The target is the PIN family toxin component of a toxin-antitoxin system from Chryseotalea sp. WA131a.

Target sequence: MMKRNFFVFDTNALISAFLVKNSTSDKAFRKAIERGALAISEAAITEFLEVLWRPKFDAYFTPEERIEIIKEVERYAVTFSASEHINASTDPDDNLFLELALAANADCIISGDPHLRTLHPFRGIPIYSASDFLRLF

Starting binder, the first baseline: MKIEPSEELKKFLLELAKEEGFSEEEYKEFVSIFAEGSPPSDNEKLWARVYFKSFLYMLRKEEKKKR

Folding the sequences together gives this model.
């Protein structure tokens, strides 16, 4: 039985994947779903939804396109329930991705956030930018 | 031929609508689109919440455009 790979994208990395076709973030997302699946949790998908629907993205996505993005994420996502509480970052929005990565035994976290990036590696889980992920994975 | 949603699914969607503050009209529209089939699994309940909130956001953007 072959082991399935799981990848955690922070919210901005995941939204960025849909902003510009063939961007570094788009390529990272496509590589992740080719090699395995997205790991999500209720906390992670709730934040993704809240951010995706912010007015600042009205210039980039119609409401219908946002629904299609959500369907695309659902297609490749596997849901995990995080039980361990992590407070490794002062930003509580960062800690939910660390908790998710531990619950999924993720192969890496993809993030451009300096607060998350400085924690690399977190309990043996790499934290890569999208460009590092493309180069190293 | 339309298939009525299960009573468990109807109860779940009604409770979710109350939690999210949906009007009865918004609830009926959502149910008419999504509430068909068997009782939902835990994963299906999660994604129903995601889509429920997404349709709330979408409907409220459509209301603002009519101004």

Every structure and outcome here is computed, and none comes from an assay.

Q: In the binder, W47 lies against target I40, I45, V73 and E74, N43 hydrogen-bonds to target T79, and K11 has no stable partner. How would K11A, N43R and W47P change the interaction?

A: They are predicted to weaken it, and no reliable complex emerges. Proline removes a large ring and can distort the binder's third helix, making W47P the likeliest of the three causes.

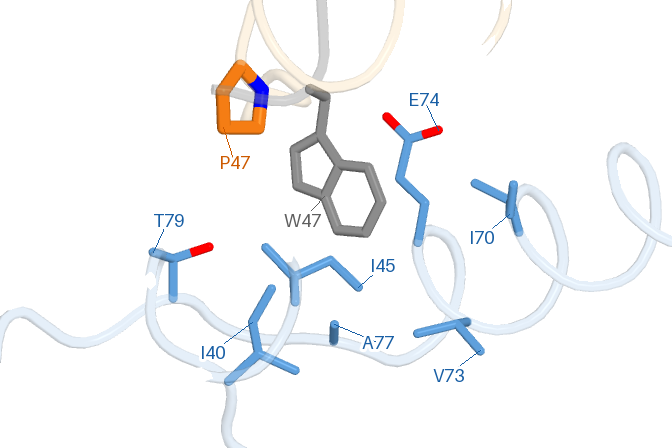
W47P laid onto the earlier pose near target I40, I45, V73 and E74, with the old side chain gray, the new orange and target residues blue. Dashes in these pictures mark polar contacts in a single prediction; a bond that most other predictions lack is treated as absent in the text.

Q: Beside binder W47, V50 touches target I45 and L49. Is the W47I, V50I design predicted to bind better?

A: No, it is predicted to be worse, with an uncertain placement. Both substitutions are hydrophobic, but isoleucine probably cannot cover tryptophan's broad footprint.

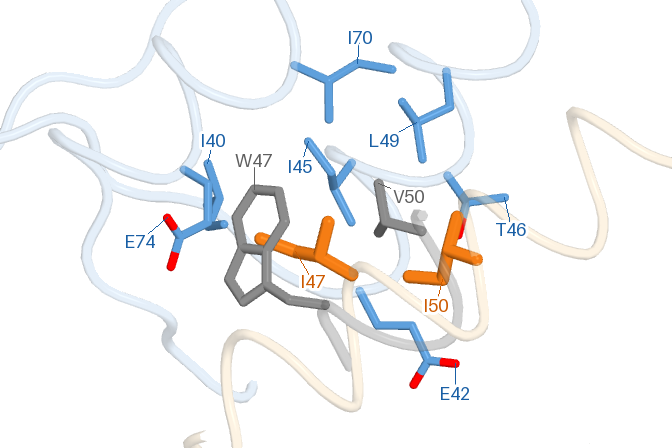
W47I and V50I near target I40, I45 and L49.

Q: Binder Y51 rests on target I70, K71 and E74, hydrogen-bonding to the last, while G37 has no lasting contact. With G37N and Y51R, does the binder hold on differently?

A: Yes, it is predicted to hold on better, and this becomes the baseline. R51 forms a salt bridge with target E74, and N37 hydrogen-bonds to target K71. These polar links seem to outweigh some lost packing, though neither substitution can be credited alone.

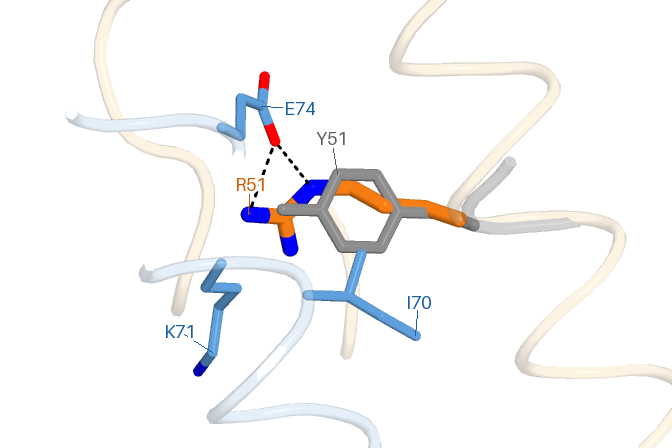
Y51R with target I70, K71 and E74.

Q: Binder L46 sits against target E42 and T79. What would L46H do to the interaction?

A: It is expected to weaken it, leaving no dependable binding position. Although those neighbors are polar, leucine probably fits against their carbon atoms in a way histidine's flat, polar ring cannot.

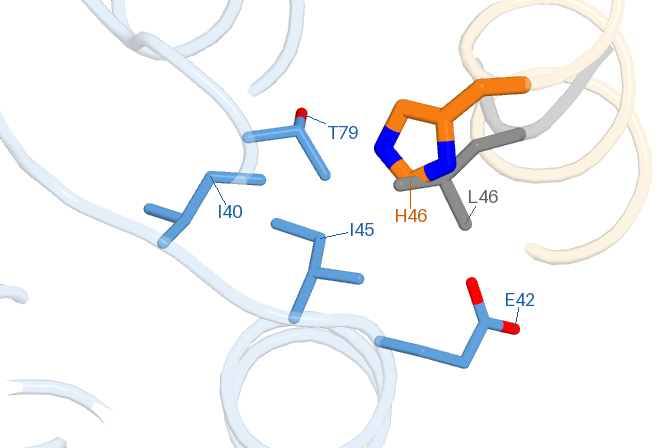
L46H near target E42, I45 and T79.

Q: Binder D42 touches target V78 and hydrogen-bonds to both the backbone and side chain of T79; V50 meets target I45 and L49. Is D42E with V50Y the better predicted binder?

A: No, it is predicted to be far worse, and its docking is unresolved. Glutamate may overshoot the hydrogen bonds, or tyrosine may crowd a space sized for valine.

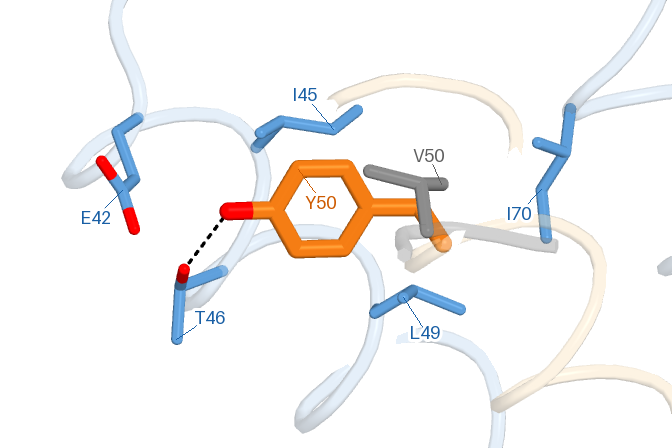
V50Y near target I45, T46 and L49.

Q: Binder N43 and L46 both contact target T79, with L46 also on target E42. If we swap in N43Q and L46S, does the grip change?

A: Yes, the predicted grip is much weaker, with no trustworthy arrangement. Serine gives up most of leucine's nonpolar surface, a plausible cause, although glutamine may contribute.

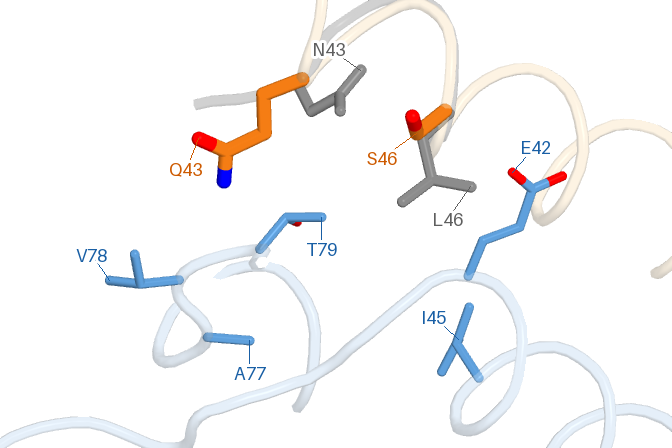
L46S and N43Q near target E42, V78 and T79.

Q: Binder Y57 leans on target L49 and W53, and N43 on target T79. How would N43T and Y57L affect binding?

A: They are predicted to weaken it, and the binder's position becomes unclear. Leucine may be a poor replacement for an aromatic ring beside the target's tryptophan, but threonine could also be responsible.

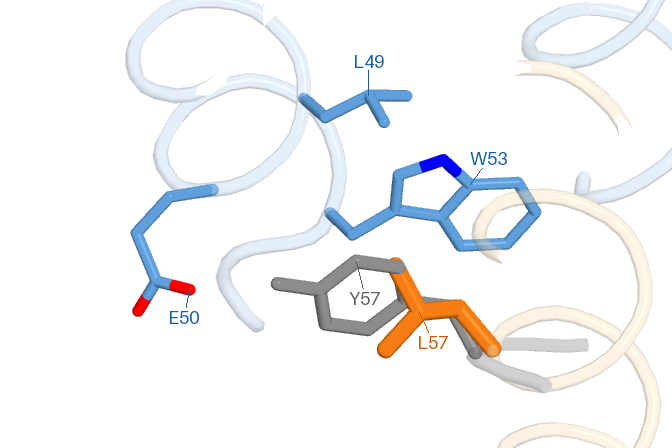
Y57L near target L49, E50 and W53.

Q: Binder R51 makes a salt bridge with target E74. Is the R51W design predicted to be the better binder?

A: Yes, far better in the prediction, and it is the new baseline. W51 covers target I67, I70 and K71 and still hydrogen-bonds to E74, so it apparently serves both the nonpolar patch and the acid. Binder N37 also gains target I67, S38 hydrogen-bonds to target E74, and W47 regains target I40.

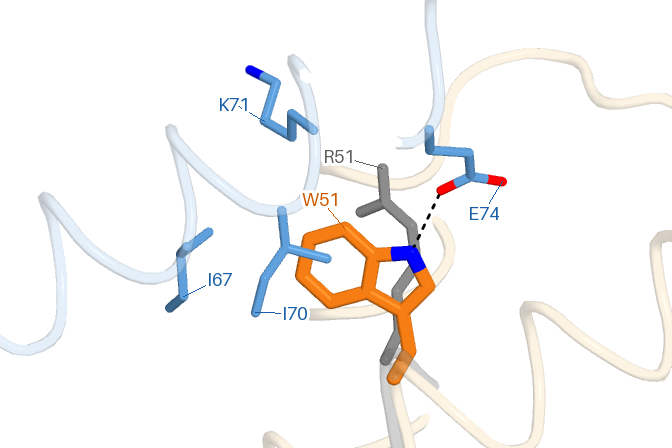
R51W with target I67, I70, K71 and E74.

Q: Binder W47 now spans target I40, I45, V73 and E74, while N43 touches target T79. Do N43T and W47F alter the hold?

A: Yes, the modelled hold drops sharply, and no convincing complex forms. An aromatic ring may not suffice if it is smaller than tryptophan's, though N43T again clouds the cause.

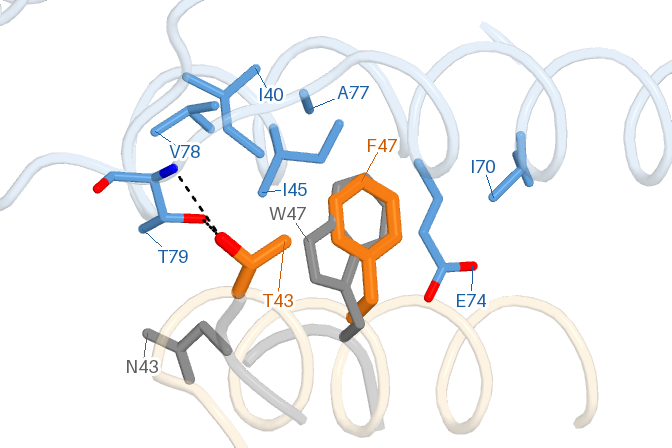
W47F and N43T near target I40, I45, E74 and T79.

Q: Binder N37 touches target I67, V50 touches target I45 and L49, and S54 hydrogen-bonds to target W53. How would N37Y, V50Y and S54F change the interaction?

A: They are predicted to weaken it greatly, leaving the placement in doubt. Three large rings replace small side chains, so crowding is a reasonable guess.

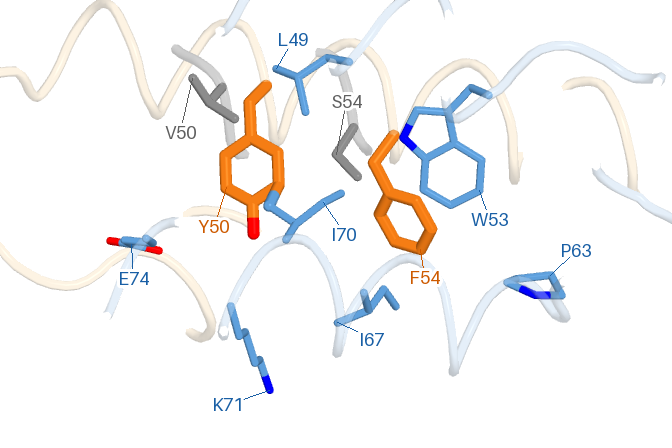
V50Y and S54F near target L49, W53 and I67.

Q: Binder P39 rests on target E74 and R75, Y57 on target L49, E50 and W53, and M58 on target W53 and I67. Is P39T, Y57M, M58I predicted to bind better?

A: No, it is predicted to be far worse. I58 keeps both partners, but M57 retains only target W53 and T39 has no lasting contact. Binder N37, S38 and S41 lose contacts too, suggesting that the loop shifts, at a cost small gains elsewhere cannot repay.

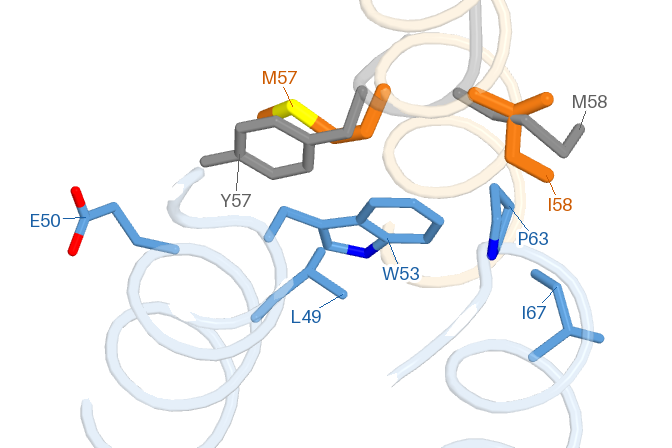
M58I and Y57M near target L49, E50, W53 and I67.

Q: Binder D42 engages target V78 and T79, and L46 meets target E42 and T79. If we introduce D42Q and L46A, does the binder hold on differently?

A: Yes, it is expected to lose much of its hold, and no clear docking remains. Glutamine is longer than aspartate and uncharged, while alanine probably leaves a gap; either could matter.

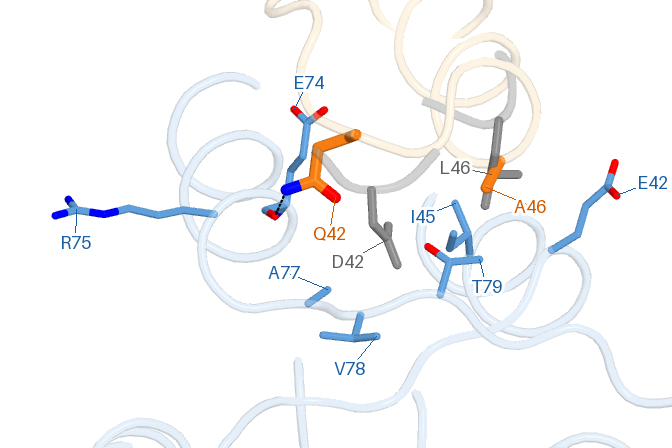
D42Q and L46A near target E42, V78 and T79.

Q: Binder S38 hydrogen-bonds to target E74, and P39 lies against target E74 and R75. What would S38D and P39L do?

A: They are predicted to weaken binding severely. Neither new residue stays in contact, and binder N37, S41 and D42 each lose a partner. Aspartate may be repelled by target E74, and leucine lacks proline's rigidity.

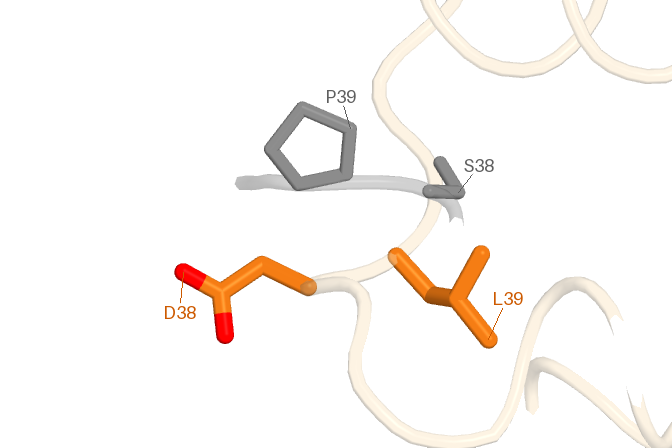
P39L and S38D, with the old binder laid onto the new pose and no target residue close enough to draw.

Q: Take binder P39 alone, on target E74 and R75. Is the P39N design the better predicted binder?

A: No, it is predicted to be far worse. N39 finds no stable partner, and binder N37, S38 and S41 lose their contacts, although N43 gains a hydrogen bond to target T79. Since threonine and leucine accompany similar losses, proline probably shapes this whole loop.

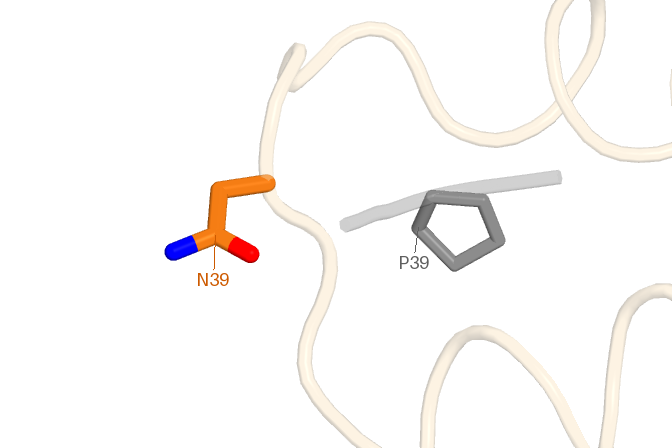
P39N, with the old binder laid onto the new pose and no target residue near enough to show.

Q: Binder W47 covers target I40, I45, V73 and E74, whereas R49 only grazes target E42. Do W47Y and R49N change the grip?

A: Yes, the computed grip is much weaker, and the complex is poorly defined. R49 makes so little contact that suspicion falls on losing tryptophan, though W47Y is not tested alone.

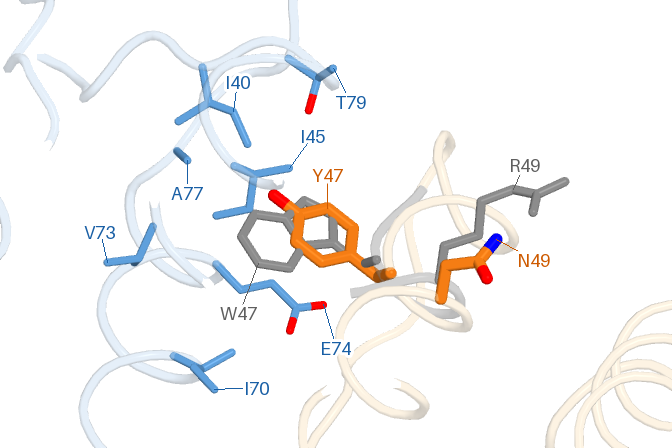
W47Y and R49N near target I40, I45, V73 and E74.

Q: Binder W51 lies across target I67, I70 and K71 and hydrogen-bonds to E74. How would W51L change the interaction?

A: It is predicted to weaken it greatly. L51 makes no persistent contact, and binder N37, S38 and S41 let go as well. Tyrosine, arginine and tryptophan can all reach target E74 and donate a hydrogen bond; leucine likely suffers from being short and unable to donate one.

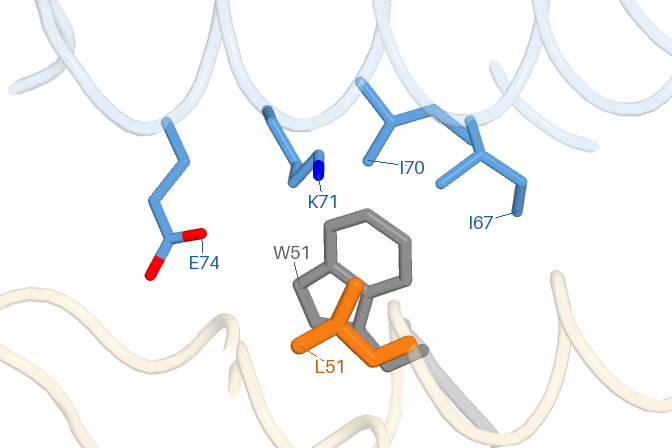
W51L near target I67, I70, K71 and E74.

Q: Binder E29 has no regular partner, N43 touches target T79, and Y57 touches target L49, E50 and W53. Is E29R, N43D, Y57F predicted to be the better binder?

A: Yes, it is predicted to be better, and all three carry into the baseline. Each position keeps the contacts it had, so these do not explain the gain. F57 does suggest that the ring can work without its hydroxyl.

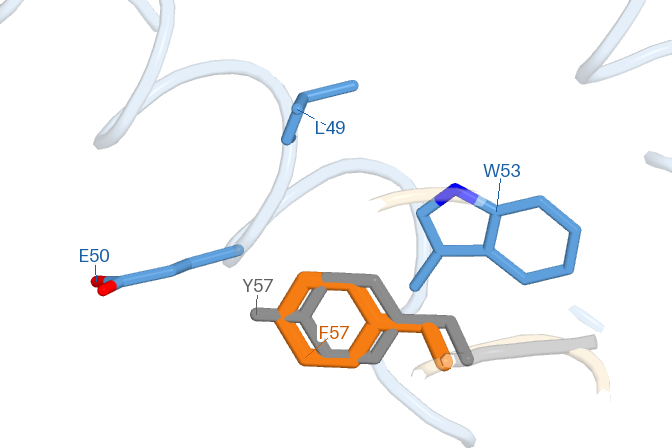
Y57F with target L49, E50 and W53.

Q: Binder D43 rests on target T79, and L46 on target E42. If we swap in D43A and L46F, does the hold change?

A: Yes, the predicted hold falls steeply, with no credible placement. Phenylalanine may be too bulky for a spot that seems to suit leucine's shape, but D43A also removes a polar side chain.

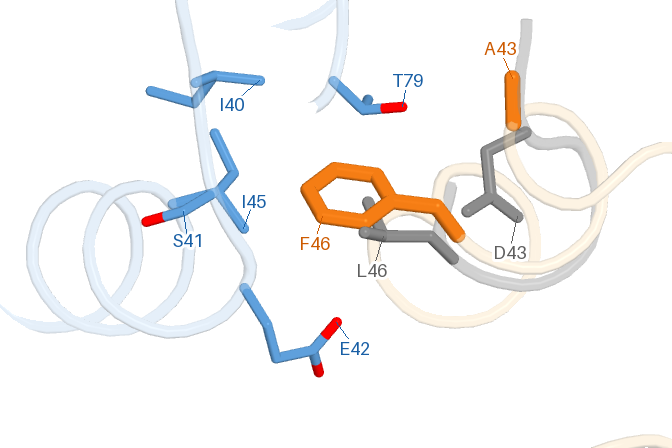
L46F and D43A near target E42, I45 and T79.

Q: Binder M58 now touches only target W53, and M1 has no consistent contact. How would M1Q and M58I change the interaction?

A: They are predicted to strengthen it, and both are kept. I58 meets target W53 and I67, while Q1 stays out of contact. Binder K53 gains target L49, though K53 and S54 each lose a hydrogen bond. Isoleucine's extra packing is the plausible cause, which suggests that the earlier design containing M58I suffered from its other substitutions.

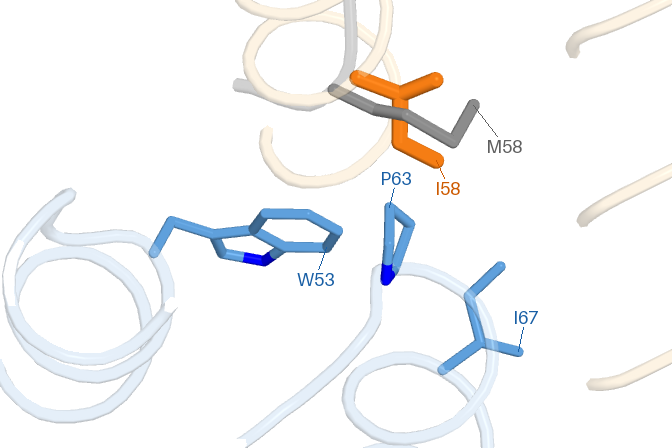
M58I with target W53, P63 and I67.

This last design is the best overall, with a confidently modelled interface and far better predicted binding than the start. It carries M1Q, E29R, G37N, N43D, Y51W, Y57F and M58I.

Final binder: QKIEPSEELKKFLLELAKEEGFSEEEYKRFVSIFAENSPPSDDEKLWARVWFKSFLFILRKEEKKKR

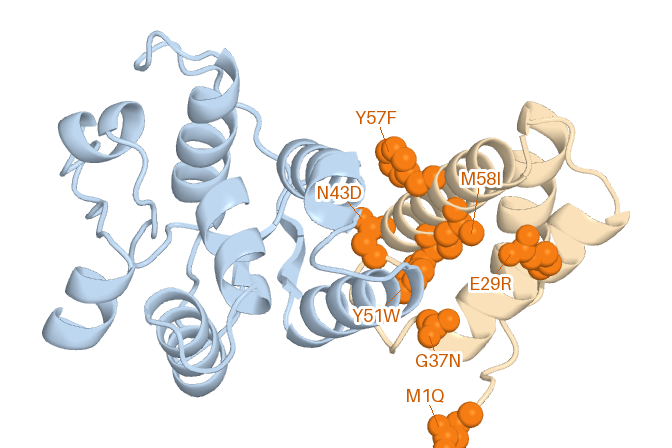
The final complex, with the target pale blue, the binder pale orange and side chains that differ from the start as orange spheres.

The predictions favor a binder helix anchored by two tryptophans: W47 over target I40, I45 and V73, and W51 over target I67, I70 and K71, donating a hydrogen bond to E74. Around them, they favor leucine at binder position 46, a compact valine at 50, and an aromatic ring at 57 with isoleucine at 58 against target W53.

In the binder's loop, the favored residues are P39 for shape, S38 to hydrogen-bond with target E74, and D42 to hydrogen-bond with target T79. The predictions argue against replacing that proline or L46, shrinking either tryptophan, or putting large rings at 50 and 54. Single substitutions support this advice at binder positions 39, 46 and 51; the rest is inferred from contacts and combined changes.